The target is a TIGR01841 family phasin from a Geminicoccaceae bacterium.

Target sequence: MATKPVTPKFTMPKFNADAIVAMQKANIDTFVQAQTVMLDAAQAISKLQYGWVADSLKAFETVLDGNVTAKKPEEFMADAKAAAEKAVQVAKQEFDLGVKAQNEVADLVSKRVTANIEEVKALAS

Starting minibinder sequence: NILAEILKSQFAFALEKQEEALEELEEESEDGEESSEKVQALKILISLNKAVPNDDRFQKNMDILESIDQ

Predicted structure:
């Protein structure tokens, strides 16, 4: 695979250029890993959404098949409350997945930034 | 896409913190030659990090993430 040098015009100082290359490789790997965390979260949220839609359509299909005439008013009210509670539960689960992913990414990025600074400060010590 | 925007914000935060560290090292470099080499190393690293969006692997993953419906 032909490499695209990111900055071929830079002049490396007398310090260890291999250390700079290693740090940049680790930085790119961290950024890609953060993207993967977000992709996994997006997929998990999509799966929850599809499951909830599928369950809702199945429940609606049962209503259309005429089971309505067998239910008392209090049963309809209980069903509506359960559906509303399920919608809130699904929304909370989706929100929690997003927050978890955001926290994981923030942790990855913060740790790499700290390591970068420490690694640079350790050069020529 | 909220997830993509959060990710972009975290990458911008990382660059900001590296630039803050550079400013601190630049203040120290006036006192020593060794600090000047660290300043040069960090400048190179920041410049390389600013080019990450041009990386094929990074851009492919960002495109996929932005294509996902919420």
């Amino acid at each position: 695979m032909a490499t695209k040098p990111v900055t071929p015009k830079f002049t490396m100082p007398k310090f260890n250029a291999d250390a700079i290359v290693a740090m940049q490789k680790a930085n790119i790997d961290t950024f890609v890993q953060a993207q993967t965390v977000m992709l996994d979260a997006a997929q998990a949220i999509s799966k929850l959404q599809y499951g909830w839609v599928a369950d809702s359509l199945k429940a609606f299909e049962t209503v259309l098949d005429g089971n309505v005439t067998a239910k008392k008013p209090e049963e309809f009210m209980a069903d509506a409350k359960a559906a509303a509670e399920k919608a809130v539960q699904v929304a909370k689960q989706e929100f929690d997945l997003g927050v978890k992913a955001q926290n994981e990414v923030a942790d990855l990025v913060s740790k790499r930034v700290t390591a970068n600074i420490e690694e640079v400060k350790a050069l020529a010590s | 896409n909220i997830l993509a925007e959060i990710l972009k914000s975290q990458f911008a935060f990382a660059l900001e913190k590296q630039e803050e560290a550079l400013e601190e090292l630049e203040e120290e470099s006036e006192d020593g030659e060794e600090s000047s080499e660290k300043v040069q190393a960090l400048k190179i690293l920041i410049s390389l990090n600013k080019a990450v969006p041009n990386d094929d692997r990074f851009q492919k993953n960002m495109d996929i993430l932005e294509s996902i419906d919420q």

Every structure and every effect on binding described here comes from computer prediction, not from measurement.

## Trial 1: L45F

Problem: Leu45, in the binder's second helix, rests against the target's Met23. How does L45F, which puts an aromatic ring there, affect the design?

Solution: The change is computed to be strongly unfavorable. The binder can no longer be placed reliably on the target, perhaps because the rigid ring needs more room than leucine does. Leu45 stays.

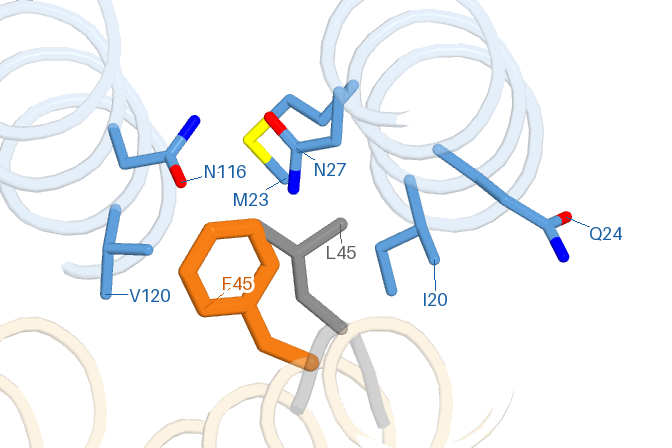
L45F near the target's Met23, Asn116 and Val120, with the old side chain in gray, the new one in orange and target residues in blue. These views use one predicted model apiece and draw its polar contacts as dashes; the text goes by what most predictions agree on, which may be fewer bonds.

## Trial 2: L11 or F11

Problem: Phe11, in the binder's first helix, touches the target's Phe31. What follows from F11L, a smaller but still hydrophobic side chain?

Solution: This is computed to be highly unfavorable, and no dependable binding arrangement emerges. Leucine probably cannot replace the broad contact between aromatic rings, so Phe11 is kept.

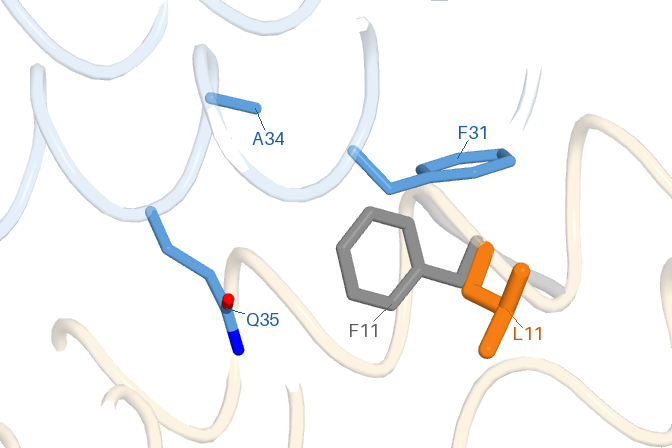
F11L beside the target's Phe31, Ala34 and Gln35.

## Trial 3: L7F

Problem: One turn earlier, the binder's Leu7 contacts the target's Ala34, Gln35, Met38 and Val105. What does L7F do?

Solution: It is computed to be strongly favorable and gives a new best design. Phe7 keeps Ala34 and Gln35, leaves Met38 and Val105, and reaches the target's Phe31. The binder's Ala14 also meets Phe31, and its Val52 and Asp55 meet the target's Ile28. Meanwhile binder Leu3 loses target Ala41, and binder Asn61 loses its hydrogen bond to Gln35. Fuller nonpolar packing around Phe31 likely outweighs these losses.

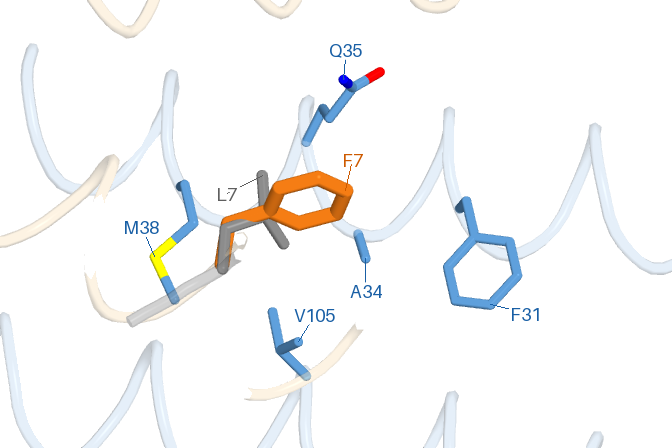
L7F among the target's Phe31, Ala34, Gln35, Met38 and Val105.

## Trial 4: R57L

Problem: Arg57, in the binder's third helix, forms a salt bridge with the target's Asp29 and lies against its Val32. How does the uncharged R57L compare?

Solution: Against the best design so far, it is computed to be unfavorable. Leu57 still touches Val32, but the salt bridge is gone, which probably explains the setback. Arginine, offering both a charged tip and a nonpolar stem, is retained.

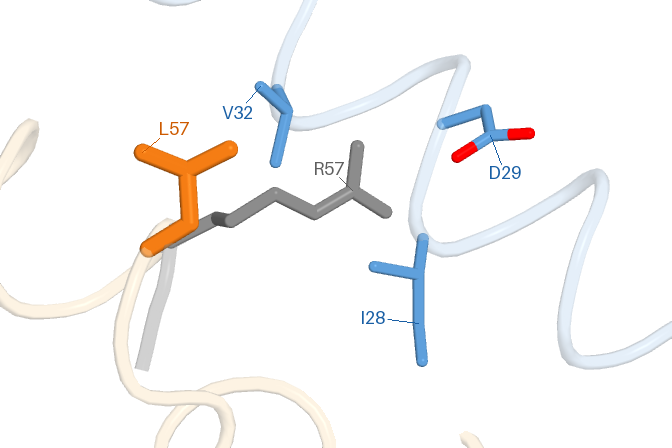
R57L next to the target's Ile28, Asp29 and Val32.

## Trial 5: L3W

Problem: Near the start of the first helix, the binder's Leu3 touches the target's Met38 and Ala42. What is the effect of the much larger L3W?

Solution: The effect is computed to be neutral, and Leu3 remains. Tryptophan keeps those contacts and adds the target's Ala41 and Ile45. Elsewhere, binder Glu37 reaches target Lys14, while binder Asn61 leaves target Leu39. The site seems to have room for bulk without rewarding it.

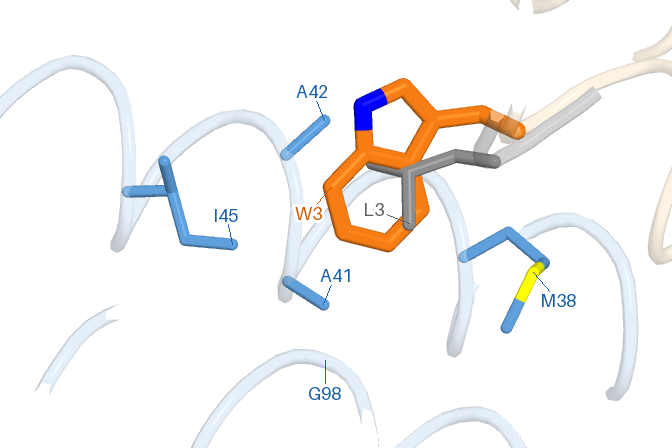
L3W by the target's Met38, Ala41, Ala42 and Ile45.

## Trial 6: F58Y

Problem: Phe58, in the binder's third helix, sits against the target's Phe31 and Gln35, with a backbone hydrogen bond to the latter. What happens when F58Y adds a hydroxyl?

Solution: The addition is computed to be very unfavorable, so Phe58 stays. Tyrosine makes the same contacts, which therefore do not explain the result. One possibility is that the hydroxyl is buried without a hydrogen-bonding partner.

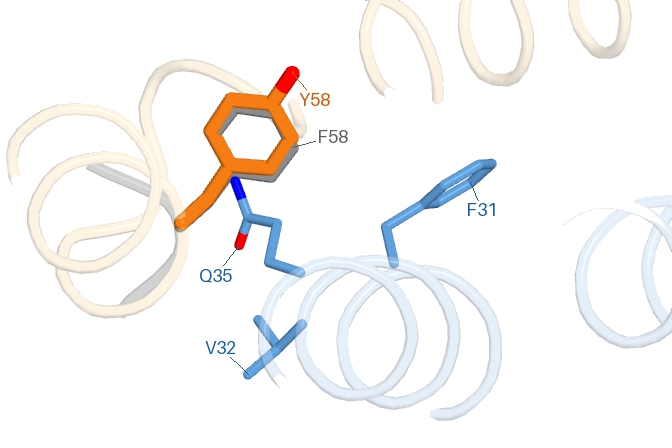
F58Y near the target's Phe31, Val32 and Gln35.

## Trial 7: L3V

Problem: The binder's Leu3 still contacts the target's Met38 and Ala42. How does the shorter L3V fare?

Solution: It is computed to make no real difference and is not adopted. Val3 touches only Met38. The binder's Leu65 trades Met38 for the target's Gln35, and its Ile68 loses Ala42. Since tryptophan is also neutral, position 3 appears tolerant of hydrophobic side chains of quite different sizes.

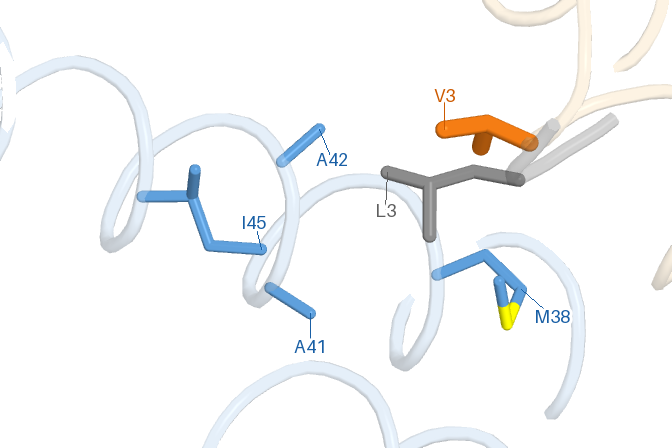
L3V by the target's Met38, Ala41 and Ala42.

## Trial 8: M62F

Problem: Met62, in the binder's third helix, only grazes the target's Gln35. What comes of M62F?

Solution: The outcome is computed to be strongly unfavorable, with no trustworthy placement of the binder. So faint an original contact explains little. A stiff ring may disturb the packing of the binder's own helices where flexible methionine fits. Met62 is kept.

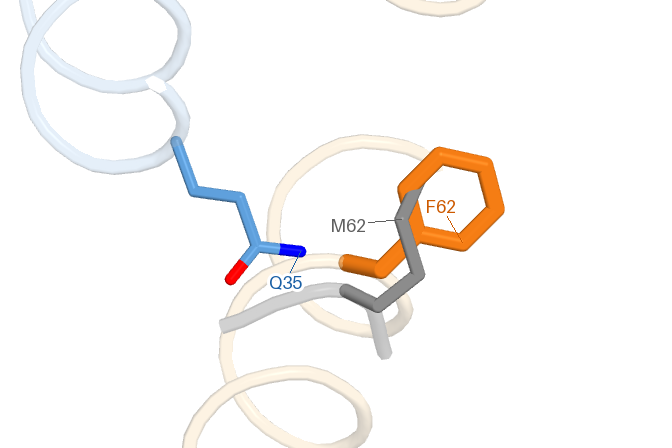
M62F beside the target's Gln35.

## Trial 9: D69P

Problem: Asp69 lies in the loop at the binder's C-terminal end and has no lasting contact with the target. Does D69P matter?

Solution: It is computed to be favorable and joins L7F in the best design so far. Pro69 makes no lasting target contact either, although the distant binder Leu3 regains the target's Ala41. The contacts offer no clear explanation. Proline may restrain the tail, or removing a negative charge may help.

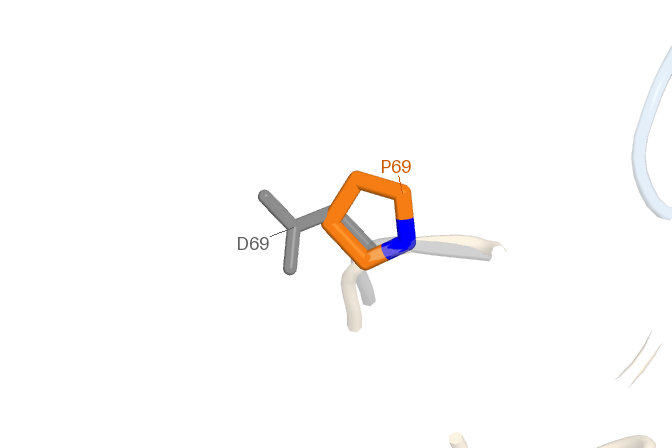
D69P, with no target residue close enough to be drawn.

## Trial 10: D55Y

Problem: Asp55, in the loop between the binder's second and third helices, touches the target's Ile28. How does D55Y, an aromatic residue beside this nonpolar neighbor, perform?

Solution: Tyrosine is computed to be highly unfavorable, leaving the binding arrangement unresolved. Aspartate often stabilizes turns and the starts of helices, so the change may upset the loop, or the ring may simply be too large. Asp55 stays.

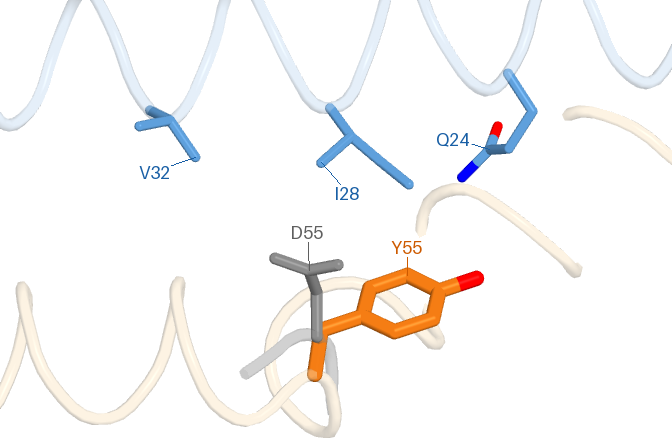
D55Y near the target's Gln24, Ile28 and Val32.

## Trial 11: Q18E

Problem: Gln18, in the binder's first helix, hydrogen-bonds to the target's Asn116. What results from Q18E, similar in shape but negatively charged?

Solution: The change is computed to be favorable and is carried forward with L7F and D69P. Glu18 keeps the hydrogen bond, and the binder's Val52 picks up contact with the target's Phe31. A carboxylate may be a better acceptor for the asparagine's amide, though the contacts alone do not establish this.

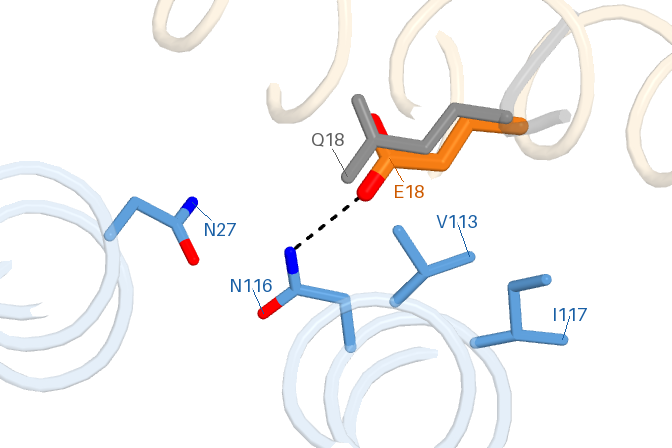
Q18E among the target's Asn27, Val113, Asn116 and Ile117.

## Trial 12: Q10I

Problem: The binder's polar Gln10, in the first helix, lies against the target's Val105 and Ala106. What does the hydrophobic Q10I do there?

Solution: It is computed to be about even with the best design so far, which keeps Gln10. Isoleucine holds both neighbors and adds the target's Val109, and binder Phe7 gains target Met38. However, the binder's Phe7 and Val52 both lose the target's Phe31. The gains and losses may cancel.

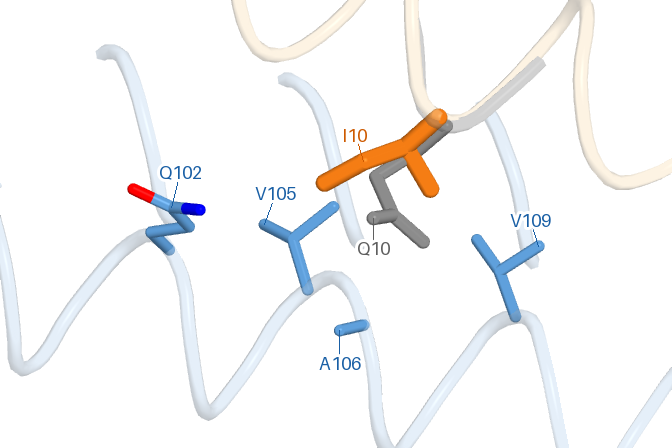
Q10I facing the target's Val105, Ala106 and Val109.

## Trial 13: K38E

Problem: Lys38, in the binder's second helix, touches the target's Lys121 and Ala124. How does reversing its charge with K38E turn out?

Solution: The reversal is computed to be neutral, and Lys38 remains. Glu38 touches only Ala124 and forms no salt bridge with Lys121. Charge seems to count for little here, perhaps because these side chains are exposed to water.

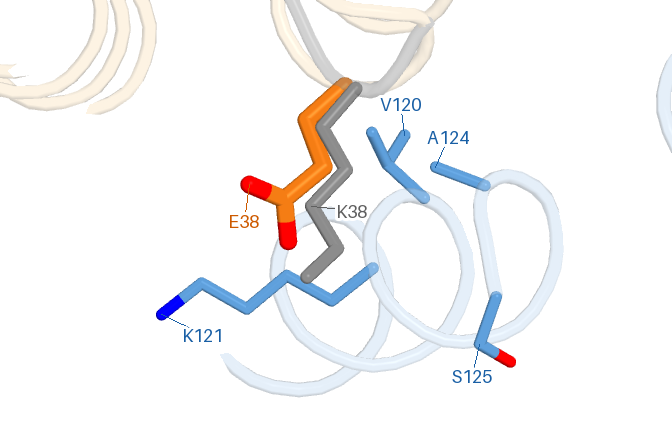
K38E near the target's Lys121 and Ala124.

## Trial 14: I64A

Problem: Ile64, in the binder's third helix, contacts the target's Leu39. What happens when I64A trims it to a methyl group?

Solution: The design is computed to be essentially unaffected, and the change is not kept. Ala64 still reaches Leu39. The binder's Asn61 gains hydrogen bonds to the target's Thr36 and the backbone of its Val32, while binder Val52 loses target Phe31. Isoleucine's bulk appears dispensable, or the new bonds may compensate for it.

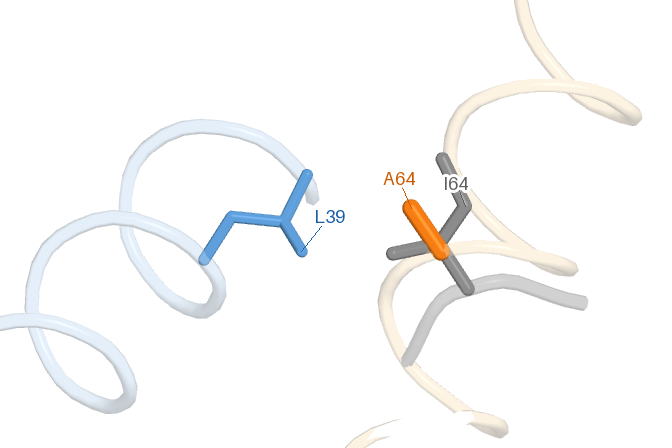
I64A beside the target's Leu39.

## Trial 15: L65F

Problem: Next along that helix, the binder's Leu65 nestles against the target's Met38 and Leu39. What is the effect of L65F?

Solution: This change is computed to be strongly unfavorable, so Leu65 stays. Phenylalanine touches the same residues, leaving the contacts silent on the cause. The flat ring may fit poorly in a space suited to branched leucine.

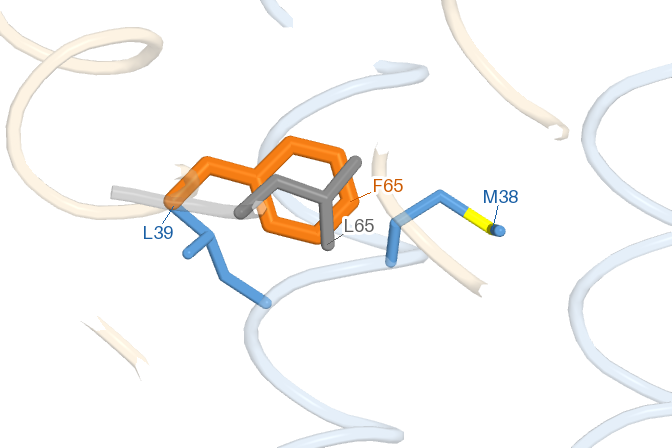
L65F against the target's Met38 and Leu39.

## Trial 16: Q40F

Problem: Gln40, in the binder's second helix, makes no persistent contact with the target. What does Q40F bring?

Solution: Its effect is computed to be negligible, and Gln40 is retained. Phe40 reaches Pro13, near the target's N-terminus and outside the main helical site. Such a peripheral contact probably contributes little.

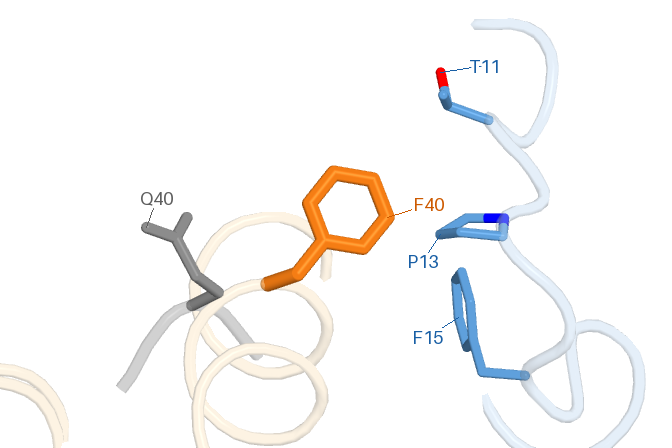
Q40F near the target's Thr11, Pro13 and Phe15.

## Trial 17: A21E

Problem: Ala21, in the binder's first helix, touches the target's Ile117. How does the longer, acidic A21E compare?

Solution: It is computed to be neutral, so Ala21 stays. Glu21 keeps Ile117 and forms a salt bridge with the target's Lys121, while the binder's Lys38 loses its contact with that lysine. The new charge pair may barely repay the cost of shedding water and the lost contact.

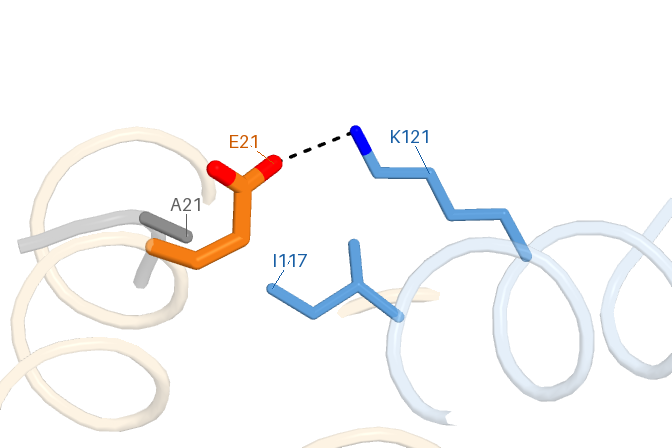
A21E next to the target's Ile117 and Lys121.

## What the predictions favor

The best design overall carries L7F, Q18E and D69P. Together they are computed to be strongly favorable relative to the start, and the modelled interface is confident.

Final sequence: NILAEIFKSQFAFALEKEEEALEELEEESEDGEESSEKVQALKILISLNKAVPNDDRFQKNMDILESIPQ

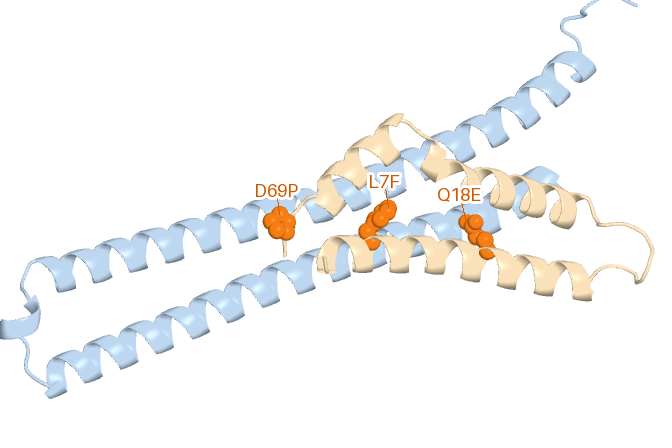
The whole final complex, with the target in pale blue, the binder in pale orange and the side chains that differ from the start as orange spheres.

The predictions favor a nonpolar cluster around the target's Phe31, formed by the binder's Phe7, Phe11 and Phe58, with Ala14 and Val52 alongside. Phenylalanine is preferred to leucine at positions 7 and 11, and to tyrosine at 58. On either side, they favor leucine over phenylalanine: at binder position 65, against the target's Met38 and Leu39, and at 45, which in the final model meets the target's Asn116 and Val120.

Among polar contacts, the models prefer binder Arg57 paired with target Asp29, and binder Glu18 hydrogen-bonded to target Asn116. Proline is favored at binder position 69, apparently for indirect reasons. Binder positions 3, 10, 21, 38, 40 and 64 tolerate the changes tried, but the added contacts there bring no predicted advantage.

The predictions argue against thinning the aromatic cluster, adding a hydroxyl at binder position 58, removing the charge at 57, or introducing the aromatic rings tried at 45, 55, 62 and 65.